The starting design was a 120-residue nanobody against a ComF family protein from Ezakiella, possibly a single domain of it. The structures and binding changes described here were predicted computationally, not observed in experiments. Numbering runs sequentially along each chain rather than following an antibody scheme.

Target: MQGNCPICKRGKGLVCDQCFSEFKRNDAQVKLKYVDQTITPFTYDGILKDIMLDFKFGKNYAWGKILGQVLYRALAEEDFDFKSYDLVTFIPSDFIRMAKRGFNQAELMAKSFAECAGLDCRATMRRTKLQKESHKATGKVRENIDHKFKAKESGLKGAKRVIIIDDIITTGRTISEAGKCIKLATNAEVLALALLGDYK

Starting nanobody: DVQLVESGGGLVQPGGSLRLSCAASGDTLSGNYMGWYRQAPGKQRELVATIGARGFTNYADSVKGRFTISRDNAKNTVYLQMNSLRPEDTAVYYCNAIKAIRRSDDVEYWGQGTLVTVSS

The two are predicted to dock like this:
Amino acid sequence: MQGNCPICKRGKGLVCDQCFSEFKRNDAQVKLKYVDQTITPFTYDGILKDIMLDFKFGKNYAWGKILGQVLYRALAEEDFDFKSYDLVTFIPSDFIRMAKRGFNQAELMAKSFAECAGLDCRATMRRTKLQKESHKATGKVRENIDHKFKAKESGLKGAKRVIIIDDIITTGRTISEAGKCIKLATNAEVLALALLGDYK
Amino acid sequence: DVQLVESGGGLVQPGGSLRLSCAASGDTLSGNYMGWYRQAPGKQRELVATIGARGFTNYADSVKGRFTISRDNAKNTVYLQMNSLRPEDTAVYYCNAIKAIRRSDDVEYWGQGTLVTVSS
Repeated sequence: MQGNCPICKRGKGLVCDQCFSEFKRNDAQVKLKYVDQTITPFTYDGILKDIMLDFKFGKNYAWGKILGQVLYRALAEEDFDFKSYDLVTFIPSDFIRMAKRGFNQAELMAKSFAECAGLDCRATMRRTKLQKESHKATGKVRENIDHKFKAKESGLKGAKRVIIIDDIITTGRTISEAGKCIKLATNAEVLALALLGDYK
Repeated sequence: DVQLVESGGGLVQPGGSLRLSCAASGDTLSGNYMGWYRQAPGKQRELVATIGARGFTNYADSVKGRFTISRDNAKNTVYLQMNSLRPEDTAVYYCNAIKAIRRSDDVEYWGQGTLVTVSS
């Protein structure tokens, strides 16, 4: 089935080769506490920044599948060993964000990535603290982030090497706490994987 | 801080056109993800159109082919050209800007809105 690239509207496939080749690569090597490896193939810049904002604020569900495929492709082009991993999981959304947006960006991307990679994808943790947001019809709005997690042990059974997916890694605090949660619940090796890195 | 002020709303007959403007002050819009949203009485605020810093656009299905979002960074302004207006387009239209610094620090700004009434 022929489909137009959702970015340029002219190339073929979900993301055409031309648009993919123009994504800004991230060469930063990041070491985070409680994870064994961190991979962020692209920078939070250019068209991917616009797309991520559309995903987050434009409530465009379709980006979940597309960006999961982009993430898979980025790793596949580097000969990543998908088969050495047992499980894909994702950073859970808090209740406030879920009510506001209706979906979890990390979850949608993780499910798509795992389908491409031939890996199981399961929820493995929940947030332990509910955060409140203020929202005004006019003026400035900031979001609060909950960085503490509790394991869902049934989701982790038998897993030895786990990929944790988020949409963006900045300070790495959130995904490090998720890695800690998983390592305390099981003796798994943890890869922190996000589509975008914004290391400042 | 950024202040957003919408203008261009008004009363129009079905089939007519309006051009909404969203002017910013206090900071530039040039790096921001921008959008137009609308809210009819008794309904939830809904997305109408968005435009990224590099000109990437998306539209709600209900307005595709009739509405065009554009930006003029030199004038610090975003526009919504609304053609072939229908009674169901009646709403308060809000301009929105996202200053994308970091995921946890992304800041969202809203205007006060401009009323568009399409009489039938």

The nanobody sat mainly against a helical stretch of the target. Its Y33 in CDR1 rested on target L53 and hydrogen bonded to target D54, as did its T50 and N58 in CDR2. The backbone of binder A53 and R54 bonded to target D50, while binder F56 lay against target I47 and W63. In CDR3, I98 and E108 met target F57, and R103 formed salt bridges with target D166 and D167.

## Variant 1: position 54

Mutating R to A at position 54 greatly increased predicted affinity. The alanine kept the arginine's contact with target G46 and its backbone hydrogen bond to target D50. The gains came next door, where the backbones of binder G55 and F56 now also bonded to that aspartate. A shorter side chain probably let CDR2 settle around the carboxylate. This became the current lead.

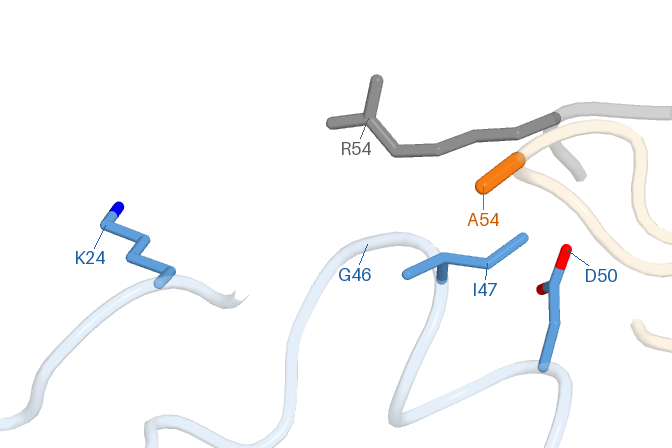
R to A at position 54 near target G46, I47 and D50, with the old side chain gray, the new one orange and target residues blue. Here and below, any dashes link polar atoms that lie close in one sampled model; the text follows the consensus of the predictions, so the two can differ.

## Variant 2: positions 33, 58, 102 and 109

This variant combined Y to N at position 33, N to Y at 58, R to K at 102 and Y to S at 109, and it was predicted to bind far worse than the current lead. It had no reliable pose, so new contacts could not be read. In the lead, binder Y33 and N58 both bonded to target D54, and disturbing them together may have been costly.

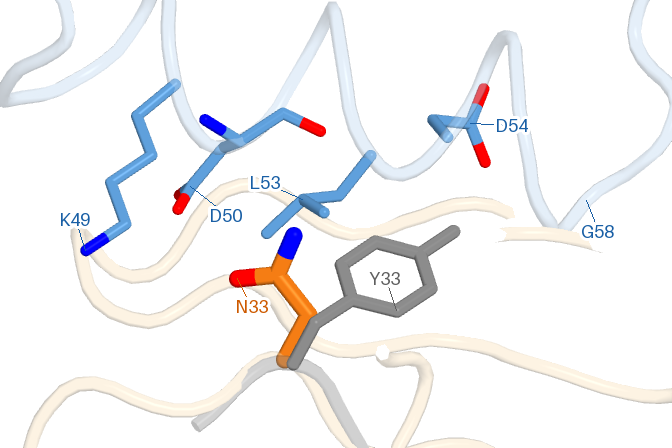
Y to N at position 33, overlaid on the lead's pose near target L53 and D54.

## Variant 3: positions 33, 34, 55 and 107

With Y to L at position 33, M to V at 34, G to R at 55 and V to A at 107, predicted affinity was much lower. Leucine still touched target L53 but lost the tyrosine's packing and hydrogen bond with target D54. Binder R55 kept the backbone bond to target D50, and both valine positions had little contact either way. Binder F56 also left target D54, and binder R102 lost its bond to target D198. The missing ring was a plausible cause, though not an isolated one.

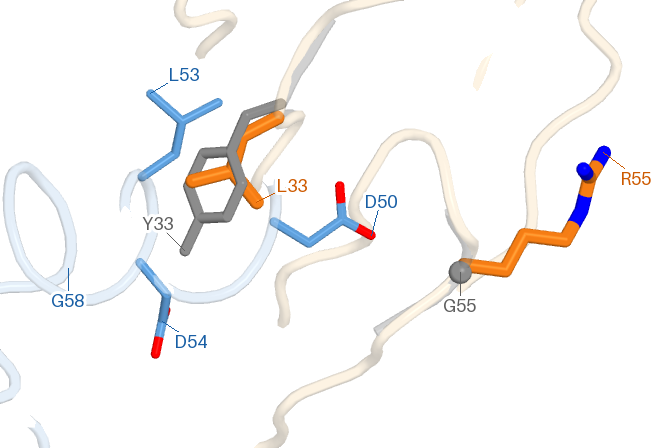
Y to L at position 33 and G to R at 55, near target D50, L53 and D54.

## Variant 4: positions 33, 52 and 54

The mutations Y to L at position 33, G to S at 52 and A to R at 54 underperformed heavily in silico. No dependable pose emerged. The variant removed the ring that met target L53 and D54 and reversed the first variant's gain, either of which could have masked the serine's effect.

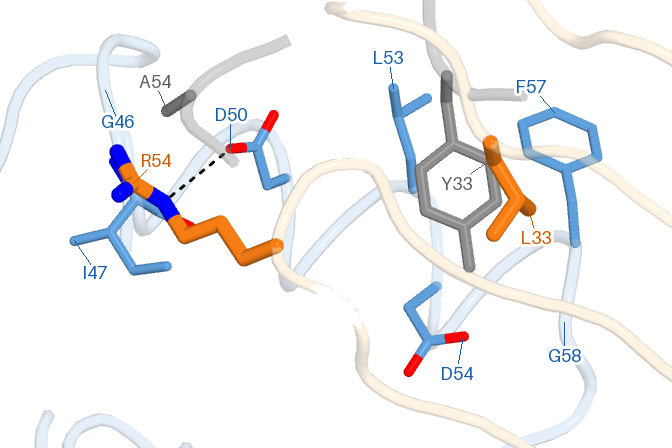
Y to L at position 33 and A to R at 54, near target G46, D50, L53 and D54.

## Variant 5: positions 33, 100, 105 and 108

Next came Y to L at position 33, A to K at 100, D to E at 105 and E to Q at 108, which sharply lowered predicted affinity. The binding geometry was uncertain. Besides dropping the tyrosine, this put a long charged chain where alanine had met hydrophobic target L53. It also neutralized binder E108, which had paired with target K100 in the lead.

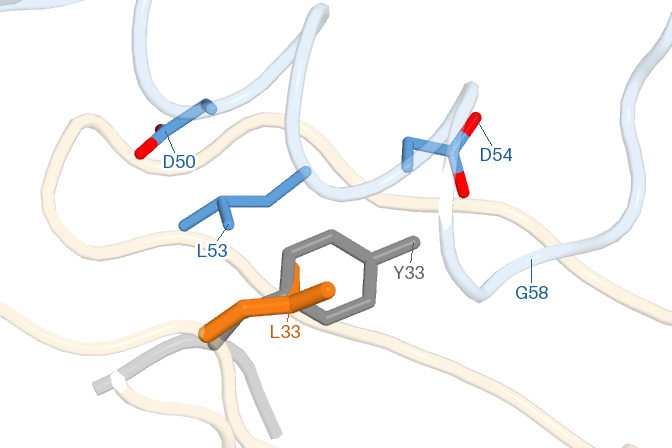
Y to L at position 33, near target D50, L53 and D54.

## Variant 6: positions 33, 52, 53 and 56

Combining Y to L at position 33, G to N at 52, A to I at 53 and F to H at 56 gave far weaker predicted binding. The model could not place this variant with confidence. Histidine is more polar than the phenylalanine that had covered target I47 and W63, and the larger residues at 52 and 53 may have crowded the loop beside target D50.

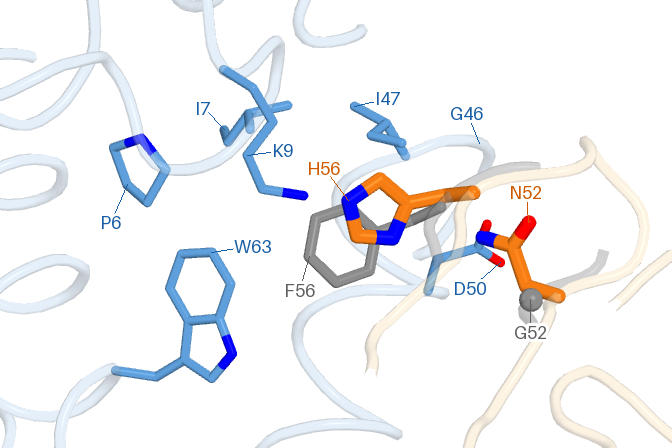
F to H at position 56 and G to N at 52, overlaid on the lead's pose near target I47, D50 and W63.

## Variant 7: position 54

A to L at position 54, on its own, caused a large drop in predicted affinity. Leucine kept the alanine's contacts and reached target I47 as well. However, binder F56 lost its contact with that isoleucine, and binder G55 and F56 lost their backbone bonds to target D50. As with arginine, bulk here seemed to disturb the neighbors, so an added hydrophobic contact came at a net cost.

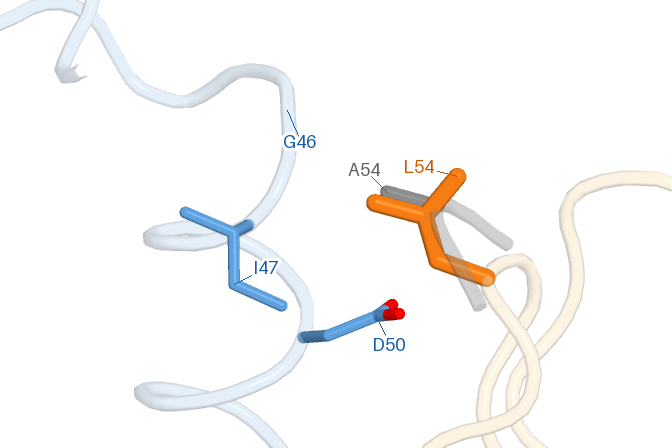
A to L at position 54, near target G46, I47 and D50.

## Variant 8: positions 33, 52 and 106

A variant carrying Y to F at position 33, G to S at 52 and D to V at 106 outperformed the current lead in silico. Phenylalanine gave up the hydrogen bond to target D54 but extended its packing to target F57 and G58. Serine bonded to target D50, which glycine had only grazed. Valine kept the contact with target F57, a better chemical match than aspartate, and added target R142.

The pose shifted, bringing binder F56 onto target I51 while binder G55 and F56 lost their backbone bonds to target D50. Those bonds were apparently dispensable in this arrangement. No mutation could be credited alone, and all three were carried forward.

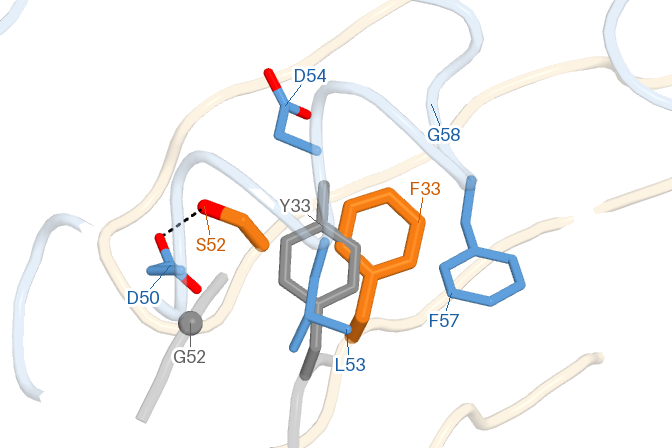
Y to F at position 33 and G to S at 52, near target D50, L53, D54 and F57.

## Variant 9: positions 33, 54, 56 and 98

After F to V at position 33, A to R at 54, F to E at 56 and I to Y at 98, predicted affinity fell steeply. In a shifted pose, arginine bonded to the backbone of target I7, glutamate paired with target K9, and tyrosine added target V141. But valine reached only target L53, and the ring covering target I47, I51 and W63 was gone. Binder S52 and A53 lost their bonds to target D50, and binder N58 its bond to target D54. The new peripheral contacts apparently could not replace the central ones.

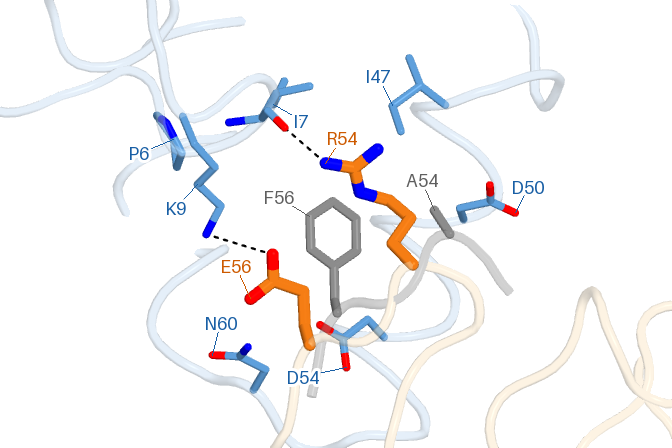
F to E at position 56 and A to R at 54, near target I7, K9, I47 and D50.

## Variant 10: positions 54, 98 and 103

The set A to G at position 54, I to E at 98 and R to D at 103 was predicted to bind much worse. Its pose was unresolved. Glutamate replaced a hydrophobic partner of target F57, and aspartate brought negative charge close to target D198, where the arginine's backbone had bonded. Glycine may also have loosened CDR2.

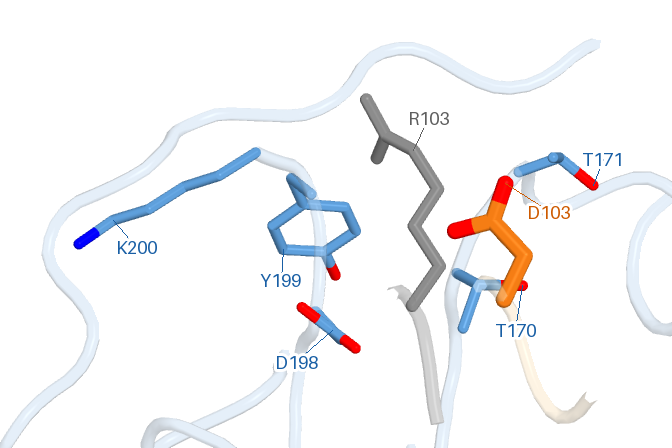
R to D at position 103, overlaid on the lead's pose near target T170, D198 and K200.

## Variant 11: positions 33, 52 and 101

Mutating F to K at position 33, S to T at 52 and I to N at 101 left predicted affinity far below the current lead's. There was no trustworthy pose. Lysine would be a poor substitute for a ring against target L53 and F57, and threonine's extra methyl might have hindered the bond to target D50. Binder I101 had made no stable contact.

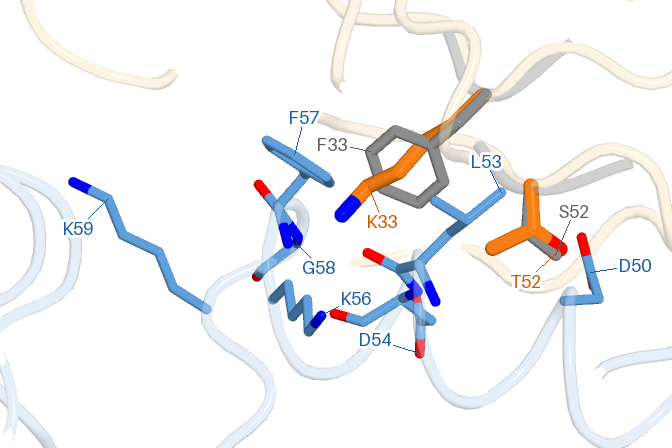
F to K at position 33 and S to T at 52, overlaid on the lead's pose near target D50, L53 and F57.

## Variant 12: positions 32, 100, 102 and 107

With N to Y at position 32, A to P at 100, R to P at 102 and V to A at 107, predicted affinity was higher. Binder P100 sat against target K49 and L53, which alanine had only brushed. Position 32 remained without stable contact, position 102 still just grazed target D198, and binder A107 lost the valine's contact with target G139 and K140. The prolines may have stiffened CDR3 in a useful shape, although no mutation was isolated. All four entered the current lead.

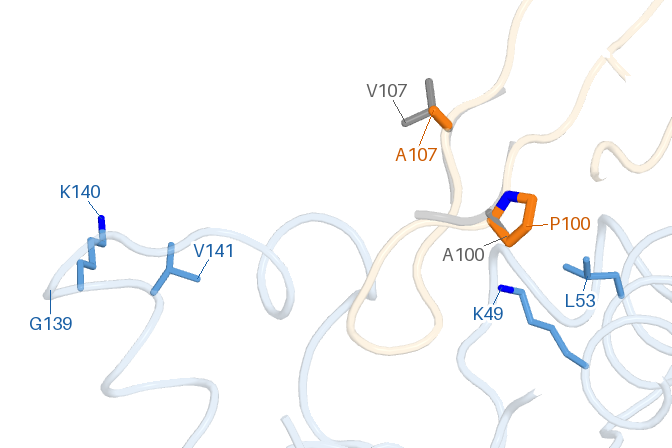
A to P at position 100 and V to A at 107, near target K49, L53, G139 and K140.

## Variant 13: positions 33, 56 and 100

Together, F to H at position 33, F to M at 56 and P to I at 100 underperformed by a wide margin in silico. The pose could not be established. Both phenylalanines had covered broad, partly hydrophobic surfaces, which polar histidine and flexible methionine might fill less well. Any stiffening from proline 100 was also removed.

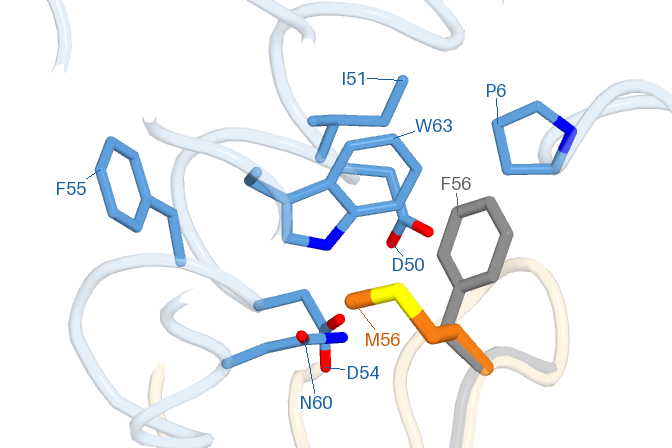
F to M at position 56, overlaid on the lead's pose near target I51, D54 and W63.

## Variant 14: positions 33, 54, 98 and 106

The combination of F to M at position 33, A to V at 54, I to F at 98 and V to S at 106 markedly decreased predicted affinity. No convincing pose was found. Binder F33, I98 and V106 had all rested on target F57, so that patch was reshaped all at once. Valine also added a branch close to target D50.

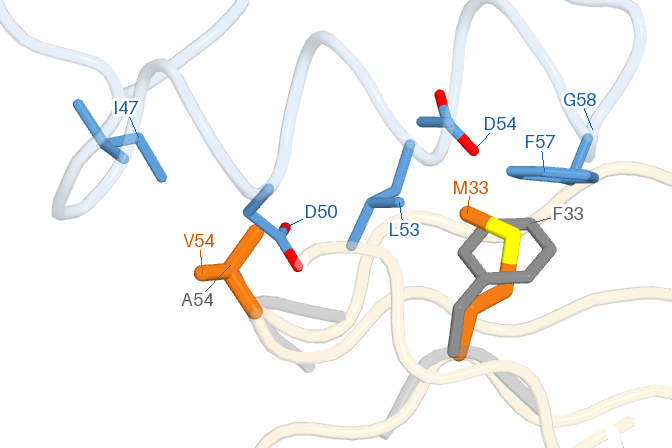
F to M at position 33 and A to V at 54, overlaid on the lead's pose near target D50, L53 and F57.

## Variant 15: positions 33, 54, 102 and 103

Changing F to L at position 33, A to S at 54, P to G at 102 and R to L at 103 led to much weaker predicted binding. Serine added a hydrogen bond to target D50, and glycine lightly touched target Y44. Binder L103 traded the backbone bond to target D198 for packing there and on target T170. Binder L33 retained only target F57, and in the shifted pose binder N58 lost its bonds to target D54 and N60. These losses likely outweighed the gains.

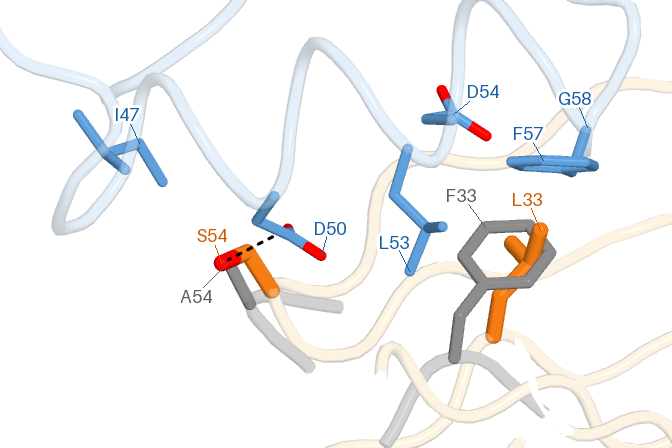
F to L at position 33 and A to S at 54, near target D50, L53, D54 and F57.

## Variant 16: positions 54, 56, 98 and 100

Predicted affinity for A to P at position 54, F to W at 56, I to S at 98 and P to L at 100 was far lower. Its placement was unreliable. Proline lacks the backbone NH that alanine could offer target D50, tryptophan may have been too large near target I47 and W63, and serine offered target F57 little hydrophobic surface.

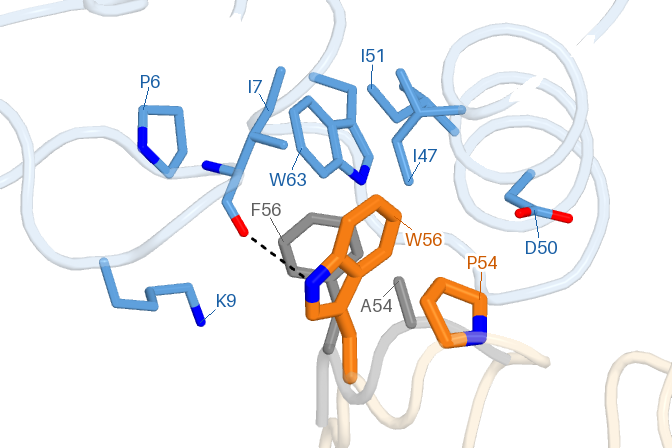
F to W at position 56 and A to P at 54, overlaid on the lead's pose near target I47, D50 and W63.

## Variant 17: position 58

The single mutation N to L at position 58 was predicted to bind far worse. The model found no settled pose. Asparagine had bonded to target D54 and N60 while lying against target G58. Leucine is similar in size but its side chain cannot hydrogen bond, suggesting that this site needed the polar amide.

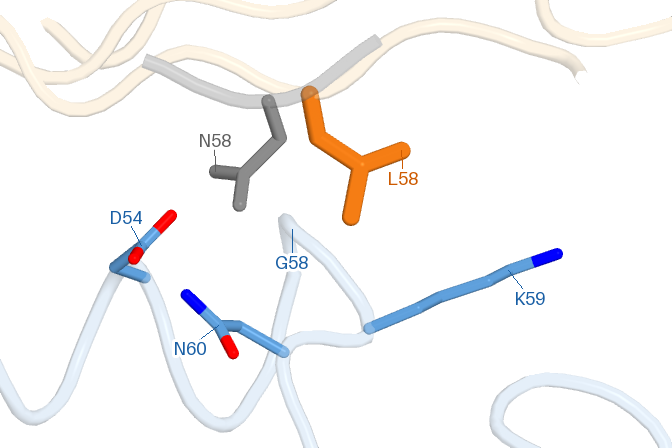
N to L at position 58, near target D54, G58 and N60.

## What the predictions favored

The best design was variant 12, with a confidently modelled interface and much higher predicted affinity than the start. It carried Y32, F33, S52, A54, P100, P102, V106 and A107.

Final nanobody: DVQLVESGGGLVQPGGSLRLSCAASGDTLSGYFMGWYRQAPGKQRELVATISAAGFTNYADSVKGRFTISRDNAKNTVYLQMNSLRPEDTAVYYCNAIKPIPRSDVAEYWGQGTLVTVSS

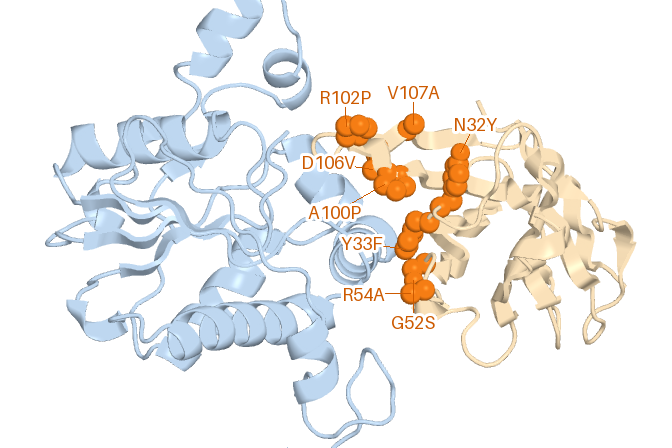
The final complex, with the target pale blue, the binder pale orange and side chains that differ from the start as orange spheres.

The predictions favored a compact CDR2 around target D50, with hydrogen bonds from binder S52 and the backbone of A53 and A54. They also favored asparagine at binder position 58, bonding to target D54 and N60. Single mutations supported the choices at 54 and 58, while the other preferences rested on combinations.

Around those polar contacts, the model preferred hydrophobic cover: binder F33 across target L53 to G58, and binder F56 on target I7, I47, I51 and W63. In CDR3, binder I98 and V106 covered target F57, P100 met target K49 and L53, and the backbone of R103 and S104 bonded to target D198.

The changes to avoid, by these predictions, were bulk at binder position 54 and a hydrophobic replacement at 58. With less certainty, they also argued against anything but phenylalanine or tyrosine at 33, replacing F56, and polar or charged residues at 98.